# Designing a minibinder against a DUF4406 protein

The target was a DUF4406 domain-containing protein from Bacteroidia.

Target sequence: MIIYLSGITPDTDLKEIDRLKSHIMELGYTIFNPEDKSFNQLSWAENLQNRLGFLSSSNAIYMLPNWRDSIMARIELTAAMSDKIPACFSLEDINKLITTLDG

Starting minibinder: SNELIREWVDAFGQIIELAENAKDEDDKEVFVFLARNLIFDIAAIIPEADEEIKKAFEELKERFLKRFPGYEGLNSDAIRRYLRKRAAQ

A model of the two together, with the target as the first chain:
Amino acid sequence: MIIYLSGITPDTDLKEIDRLKSHIMELGYTIFNPEDKSFNQLSWAENLQNRLGFLSSSNAIYMLPNWRDSIMARIELTAAMSDKIPACFSLEDINKLITTLDG
Amino acid sequence: SNELIREWVDAFGQIIELAENAKDEDDKEVFVFLARNLIFDIAAIIPEADEEIKKAFEELKERFLKRFPGYEGLNSDAIRRYLRKRAAQ
Repeated sequence: MIIYLSGITPDTDLKEIDRLKSHIMELGYTIFNPEDKSFNQLSWAENLQNRLGFLSSSNAIYMLPNWRDSIMARIELTAAMSDKIPACFSLEDINKLITTLDG
Repeated sequence: SNELIREWVDAFGQIIELAENAKDEDDKEVFVFLARNLIFDIAAIIPEADEEIKKAFEELKERFLKRFPGYEGLNSDAIRRYLRKRAAQ
């Protein structure tokens, strides 16, 4: 199960990201963070298209607290909702999602 | 902030170019829909921007509406078809 991480901004607390990653890994799931790639060589538009490709292969999207300040995150959420990819806004949402997907 | 709003206006411009340069109808419909949704998102924050940024947004919005005059009727099913196509690749 792959969880797509969305909403990283310059204000994002990296320690909170590390704690989130640790919790999800303890559950036995994979986090995909699109910011971990070498996207600096690509245009914004090329990065968007790559992100939508990775999102399409993901089982859920996790919206970080500052996602409303990120235009990329807003686009990713719109795409996820349109394709019925579940959106999670907390660890509780992840736990509920696990129950649903196992069904 | 002005820098955040400028980023959003730049993103809008790049999505318009994706729509204008799309080689098939499904890709075009996706980028037209995404650009349409960005209009609403940017409109909510644009009042806080400098006049230069406001002017850039109005020019892009005018370009978009001239090129894609029927955008109000588009729906989100195109995004679903696009993502499924991408997943098959």

Every structure and outcome here was a prediction, and none was checked by experiment.

## Helices 2 and 4

The first mutant combined F33Y and R86L, and it scored above the starting design. In binder helix 2, Phe33 had rested against the target's Thr78, which the tyrosine only grazed. In helix 4, Arg86 had brushed the target's Gln49, Gly53 and Ser56, while the leucine found no lasting partner. These contacts did not explain the gain, but the mutant became the template for further changes.

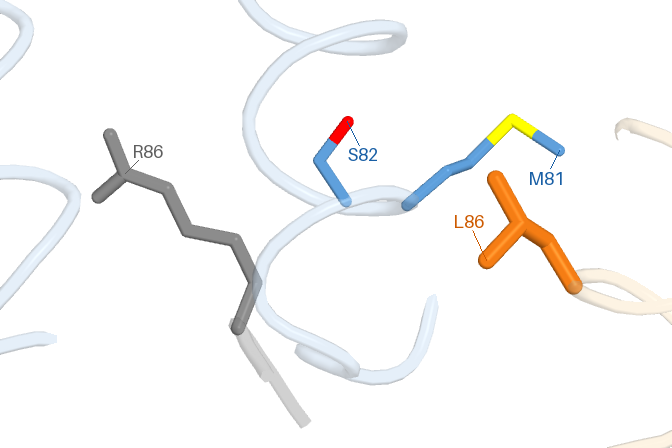
R86L near the target's Met81 and Ser82, with the old binder laid onto the new pose, the old side chain in gray, the new in orange and target residues in blue. The close-ups each come from a single predicted structure, whose polar contacts are dashed; some don't hold up in repeat predictions, and the text doesn't count them.

D27G, in helix 2, was superior by the score and was kept. Neither aspartate nor glycine held a contact with the target. Elsewhere, binder Glu7 met target Ile71, and the binder's Tyr82 and Leu83 backbone gained hydrogen bonds to the target's Gln49 and Ser56, respectively. Binder Gln14 lost its bond to the backbone of target Ala45. The glycine may have acted indirectly, letting the helices settle differently.

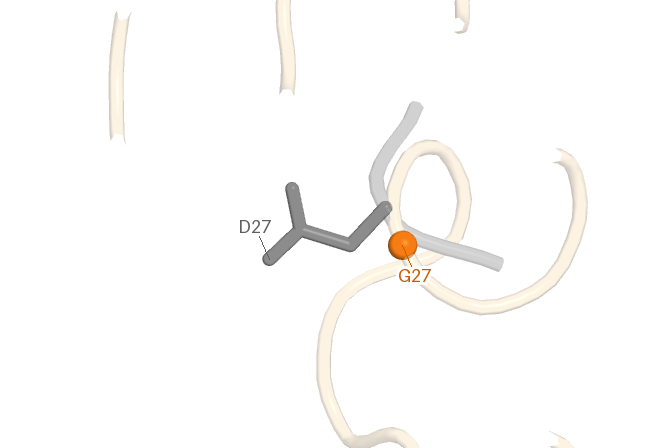
D27G, with no target residue near enough to be drawn.

## Helix 1 and the other contact helices

With W8F, Y33A and L86R, the design scored far below the template. Binder Trp8 had lain against the target's Asp69, Ile71 and Arg74, while the template's Tyr33 and Leu86 had settled against target Thr78 and Gln49. The mutant could not be placed reliably on the target. Shrinking two aromatic side chains may have removed too much surface, though no single mutation could be blamed.

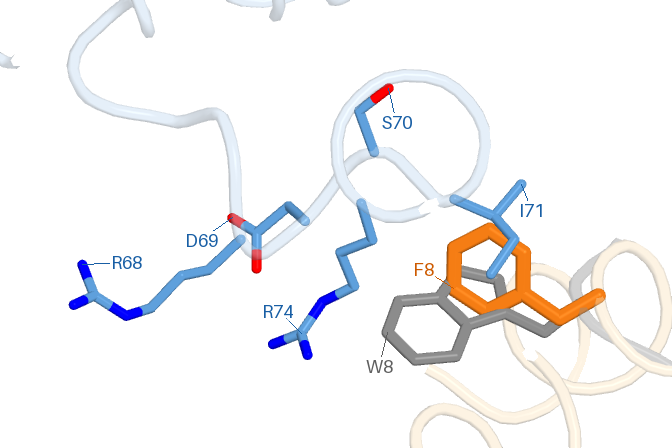
W8F laid onto the earlier design's pose, beside the target's Asp69, Ile71 and Arg74.

The pair L4R and S76D was far inferior by the score. In helix 1, Arg4 only skimmed the target's Asp69, as the leucine had. In helix 4, Asp76 gave up the serine's faint contact with target Ser82. Two charges had thus arrived without firm partners, a possible cost, and the binder also lost contacts with the target's Ile71 and Gly53.

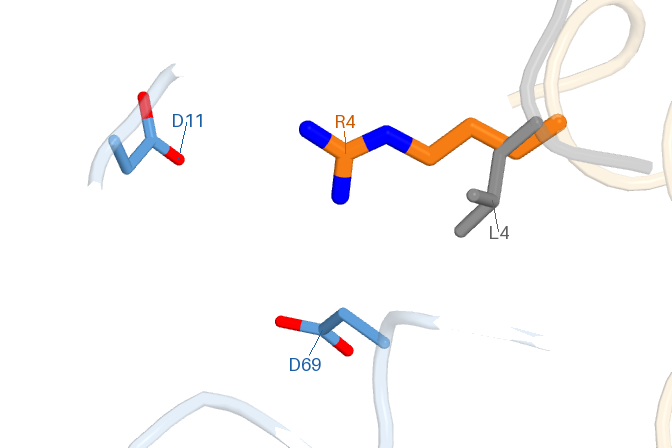
L4R with the target's Asp11 and Asp69.

L83E and A87I, both in helix 4, scored far below the template. Leu83 had leaned on the target's Leu52 and Asp83, and Ala87 had sat against target Gly53. No dependable binding arrangement emerged. A charged glutamate probably suited the leucine's greasy neighbor poorly, and isoleucine may have been too bulky for the alanine's place.

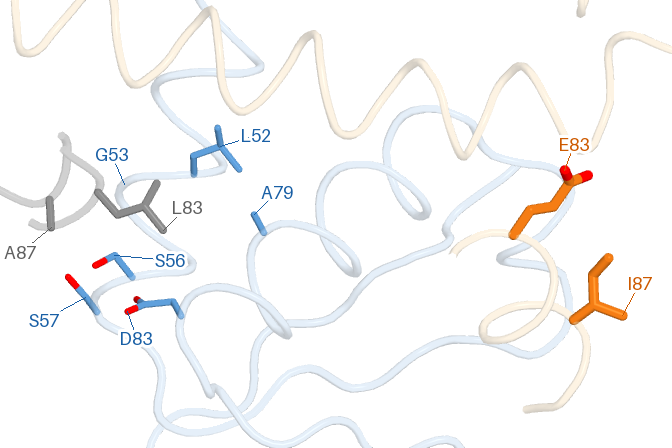
L83E and A87I laid onto the earlier design's pose, near the target's Leu52, Gly53, Ser56 and Asp83.

A49G, in a binder loop, was inferior by the score. Neither residue engaged the target, but the binder lost contacts with the target's Ile71, Ser56 and Gly53, and its Arg80 came near the similarly charged target Lys84. A looser loop may have disturbed the helices, outweighing a regained hydrogen bond from binder Gln14.

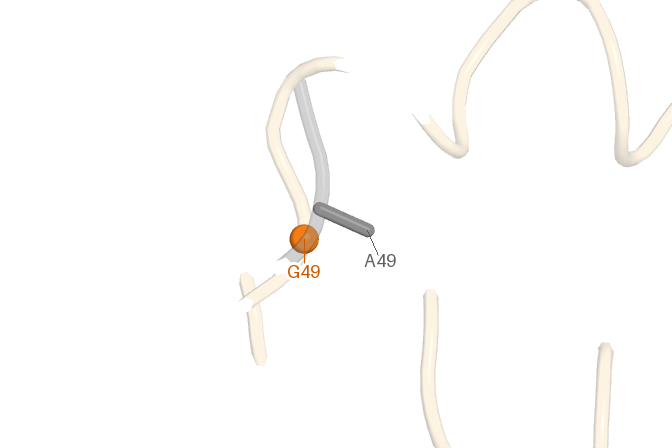
A49G, with no target residue within drawing distance.

The mutant carrying Y33R and L34S scored far below the template. Both original helix 2 residues had touched the target's Thr78, and Leu34 had also covered target Ile75. The prediction gave no trustworthy placement for the mutant. Swapping two adjacent, largely nonpolar side chains for a charged one and a small polar one likely spoiled a hydrophobic patch.

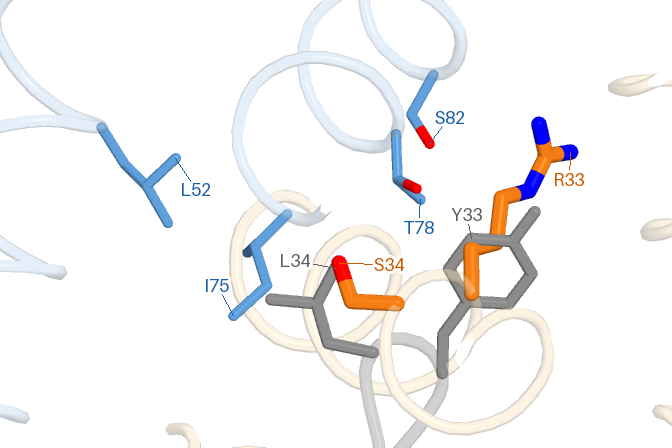
Y33R and L34S with the target's Leu52, Ile75, Thr78 and Ser82.

## Around the target's Asp69 and Arg74

Together, L4R, W8D and E25P scored above the template, and all three were carried forward. Where Trp8 had spread across the target's Asp69, Ile71 and Arg74, Asp8 kept the Ile71 contact and formed a salt bridge with Arg74. Binder Arg4 turned the leucine's glancing contact with target Asp69 into another salt bridge. Pro25, in helix 2, stayed clear of the target, like the glutamate before it.

Matching opposite charges was a plausible source of the gain, although the mutations were not separated. Arg4 had made no such bridge in the earlier mutant that retained Trp8, suggesting that its behavior depended on its surroundings.

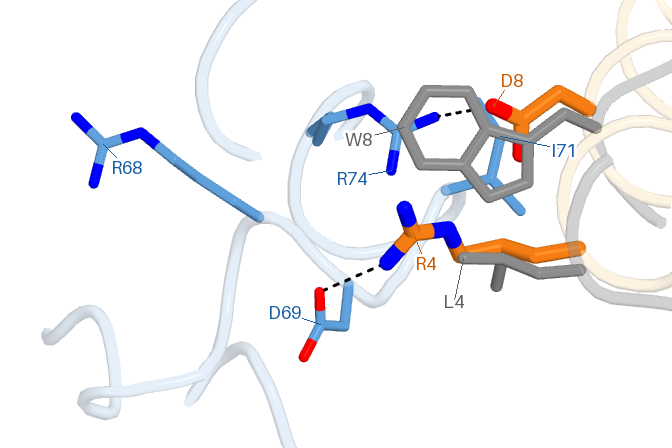
W8D and L4R with the target's Arg68, Asp69, Ile71 and Arg74.

R4N with I15M scored about level with the template and was not adopted. Asn4 lost the bridge to target Asp69. Farther along helix 1, Met15 kept the isoleucine's contacts with the target's Leu48 and Ile75 but not Trp44, while binder Tyr33 gained a hydrogen bond to target Ser82. Either the lost contacts mattered little or the other changes offset them.

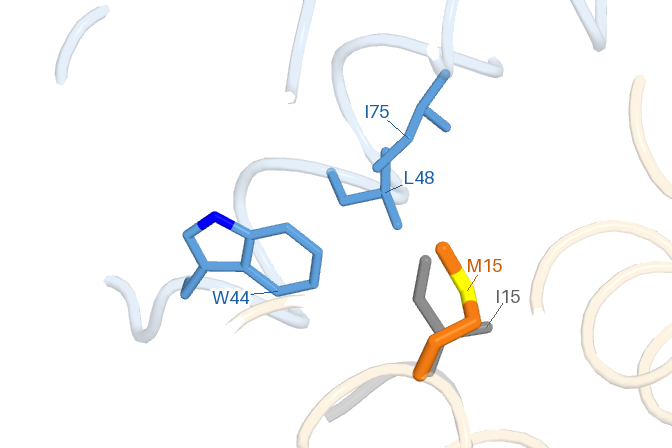
I15M with the target's Trp44, Leu48 and Ile75.

## Along the target's helices

L18S plus L74T proved far inferior by the score. Leu18 in helix 1 had rested on the target's Ala45, and Leu74, in a binder loop, on target Ser82. Both shorter, more polar replacements scarcely reached those partners, so lost packing was the likely cost.

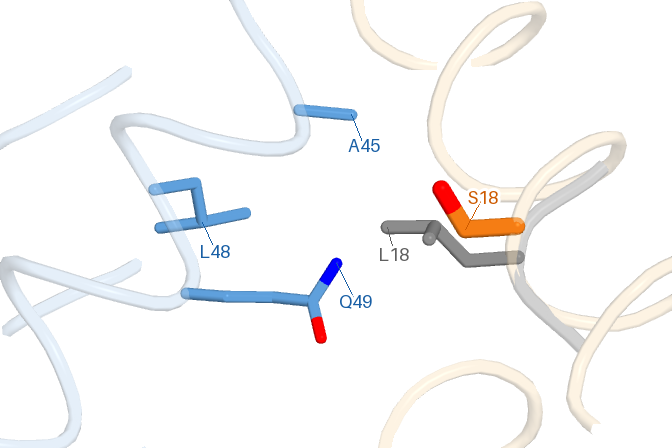
L18S with the target's Ala45, Leu48 and Gln49.

Two helix 4 mutations, L83N and L86N, put the design far below the template by the score. Asn83 left the target's Leu52 and Asp83 for Ser56, to which its backbone made a hydrogen bond. Asn86 lost target Gln49 and only brushed Gly53. As with the earlier glutamate mutant, a polar residue at binder position 83 seemed a poor substitute for leucine, though neither change was tested alone.

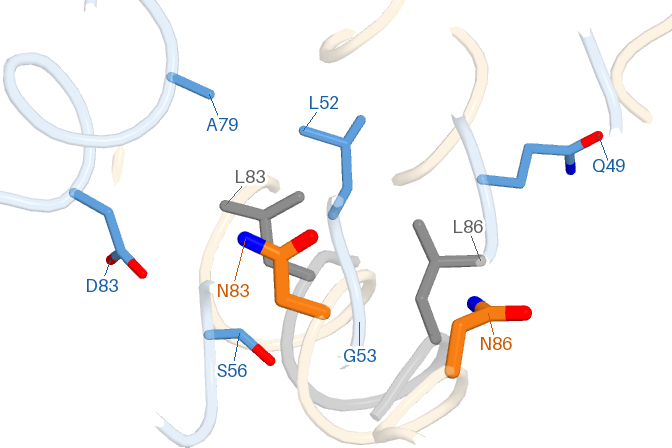
L83N and L86N with the target's Gln49, Leu52, Gly53, Ser56 and Asp83.

The combination of A11V and D41Q was far inferior by the score. Val11 in helix 1 kept the alanine's contacts with the target's Trp44 and Ile71, while Gln41 in helix 2 reduced a salt bridge with target Arg74 to a neutral hydrogen bond. The binder's Ile15 and Leu38 also came away from the target's Leu48 and Ile75. The valine may have wedged the surfaces apart, the missing charge may have mattered, or both.

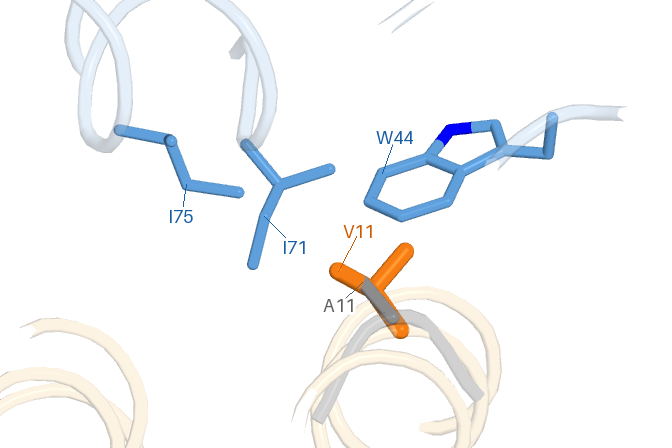
A11V with the target's Trp44, Ile71 and Ile75.

## Around the target's Ser82

Next came L18I and I79N, which scored far below the template. Ile18 still lay against target Ala45. In helix 4, Asn79 replaced a light touch on target Ser82 with a hydrogen bond, and the binder gained packing on the target's Leu52, Gly53 and Ser56. The contacts offered no clear reason for the drop.

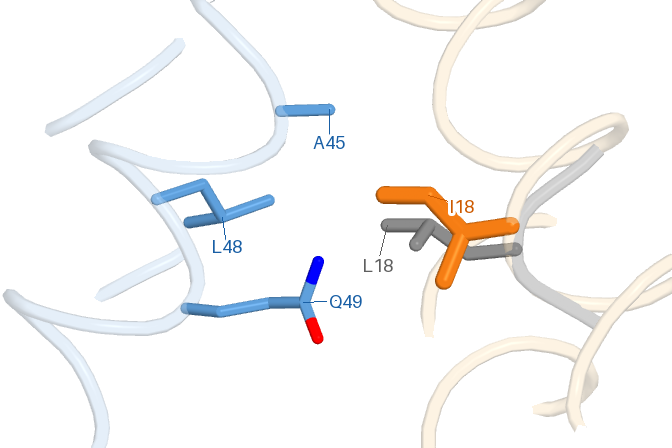
L18I with the target's Ala45, Leu48 and Gln49.

S76D on its own was far inferior by the score. The serine had only grazed target Ser82, whereas the aspartate formed a salt bridge with target Lys84. That pairing may not have repaid the cost of drawing a charge out of water near the target's acidic Asp83. The result also suggested that S76D could account for the earlier decline when it accompanied L4R.

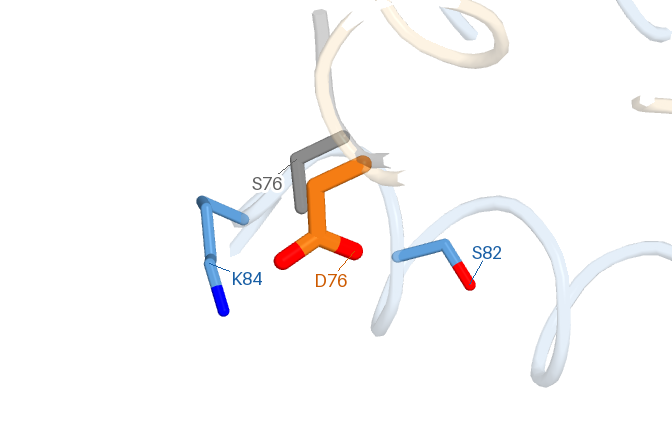
S76D with the target's Ser82 and Lys84.

Y33L and I79T left the score essentially unchanged, so the template stayed. Leu33 loosened the tyrosine's contacts with the target's Thr78 and Ser82. Thr79 engaged more than the isoleucine had, hydrogen bonding to target Ser82 and touching Asp83, and binder Leu34 reached target Ala79. Gains may have balanced losses. Since threonine was tolerated here, polarity at position 79 alone seemed unlikely to explain the asparagine mutant's result.

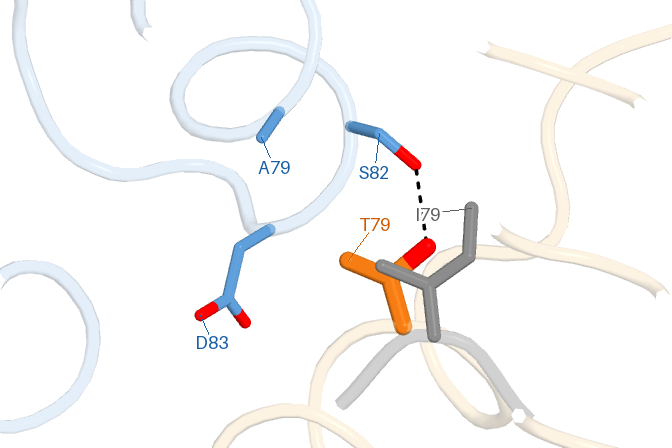
I79T with the target's Ala79, Ser82 and Asp83.

## Beside the target's Trp44 and Ile71

A11G scored below the template. The alanine's methyl group had nestled against the target's Trp44 and Ile71, and glycine hardly reached either. Even this small piece of nonpolar surface appeared useful, although glycine's tendency to weaken helices could also have contributed.

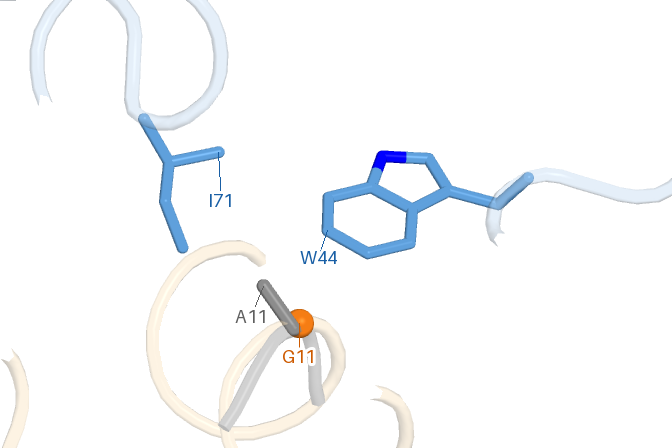
A11G with the target's Trp44 and Ile71.

Pairing A11Y with L34M gave a mutant far inferior by the score. Ala11 had fitted against the target's Trp44 and Ile71, and Leu34 against its Ile75 and Thr78, but the mutant's position on the target was too uncertain to read contacts from. A tyrosine ring probably overfilled the alanine's space, consistent with the valine mutant, though the methionine might have shared the blame.

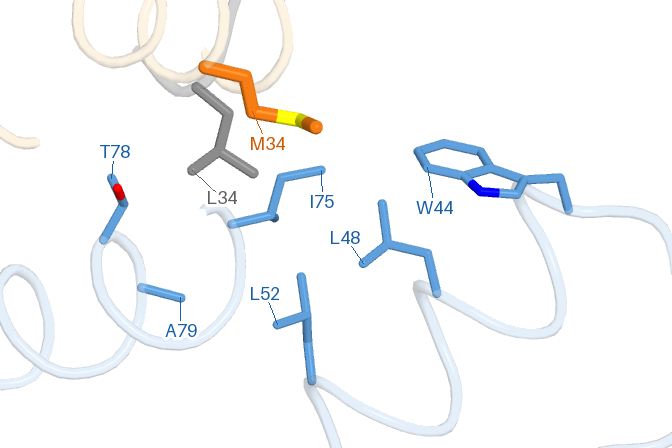
L34M with the target's Leu48, Leu52, Ile75, Thr78 and Ala79.

## Along helix 2

V30L and A44E, both in helix 2, scored above the template and were retained. Val30 had made no lasting contact, whereas the longer leucine just reached the target's Leu52. Binder position 44 stayed off the target before and after, and binder Tyr82 lost its hydrogen bond to target Gln49. Extra nonpolar coverage or leucine's greater preference for helices may have helped, but the contacts gave little evidence.

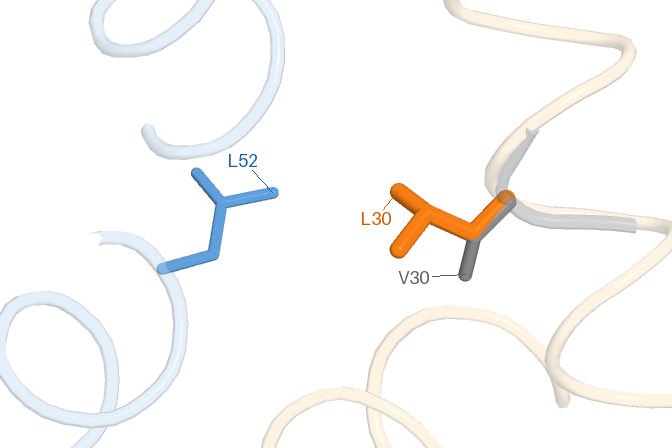
V30L with the target's Leu52.

The mutant with L30N, D41E and L86M was far inferior by the score. The whole binder shifted: Asn30 left target Leu52 to skim the target's Thr78, Met81 and Ser82, and Met86 met target Met81 instead of Gln49. Glu41 preserved the salt bridge to target Arg74 but not the aspartate's packing. The binder's Arg4, Ile15 and Leu38 lost their respective contacts with the target's Asp69, Trp44 and Ile75. This broad displacement likely explained the decline, though its trigger was unclear.

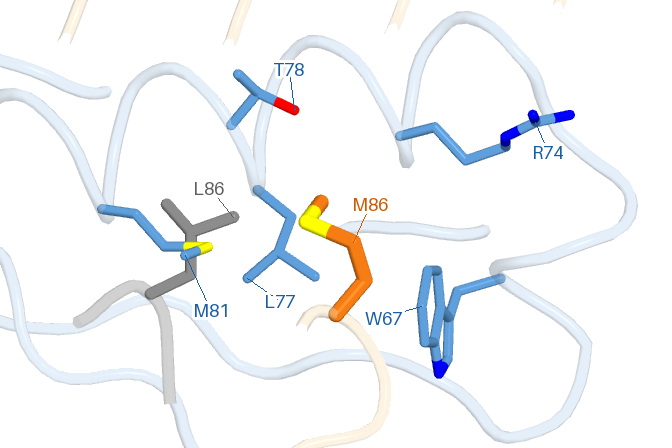
L86M with the old binder laid onto the new pose, showing the target's Trp67, Arg74, Leu77, Thr78 and Met81.

## The whole interface

The best design was the template that emerged from V30L and A44E. It also carried L4R, W8D, E25P, D27G, F33Y and R86L, scored far above the starting minibinder and had a confidently predicted interface.

Final sequence: SNERIREDVDAFGQIIELAENAKDPDGKELFVYLARNLIFDIAEIIPEADEEIKKAFEELKERFLKRFPGYEGLNSDAIRRYLRKLAAQ

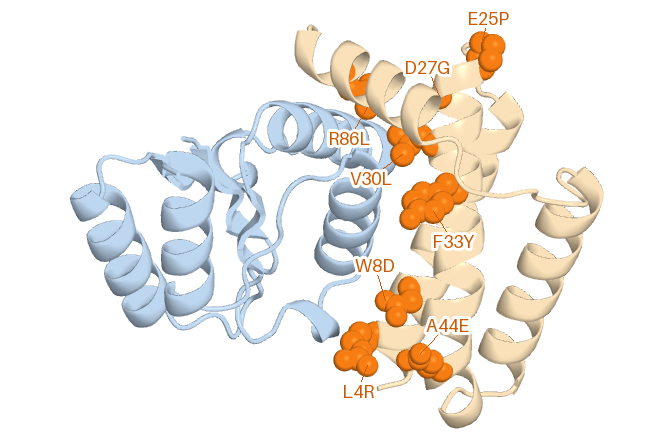
The final complex, with the target in pale blue, the binder in pale orange and side chains that differ from the start as orange spheres.

The predictions favored a nonpolar center spread over three binder helices. In helix 1, that meant a small alanine at position 11 against the target's Trp44 and Ile71, Ile15 against the target's Trp44, Leu48 and Ile75, and Leu18 on target Ala45. In helix 2, Leu34 and Leu38 covered target Ile75, with Tyr33 on target Thr78 and Ser82. In helix 4, Leu83 met target Leu52, Leu86 met target Gln49, and the small Ala87 faced target Gly53. Most of these preferences were inferred from combined mutations.

Around that center, the favored design offered complementary charges: binder Asp8 and Asp41 for target Arg74, binder Arg4 for target Asp69, and binder Arg80 for target Asp83. Binder positions 4, 15, 33 and 79 showed some tolerance, and changes away from the contact surface mattered too, with glycine favored at 27 but not at 49.

The predictions argued against polar replacements for the binder's interface leucines, against either removing or enlarging the side chain at position 11, and against aspartate at 76, even when it made a salt bridge. They favored adding matched charges while leaving the close nonpolar fit intact.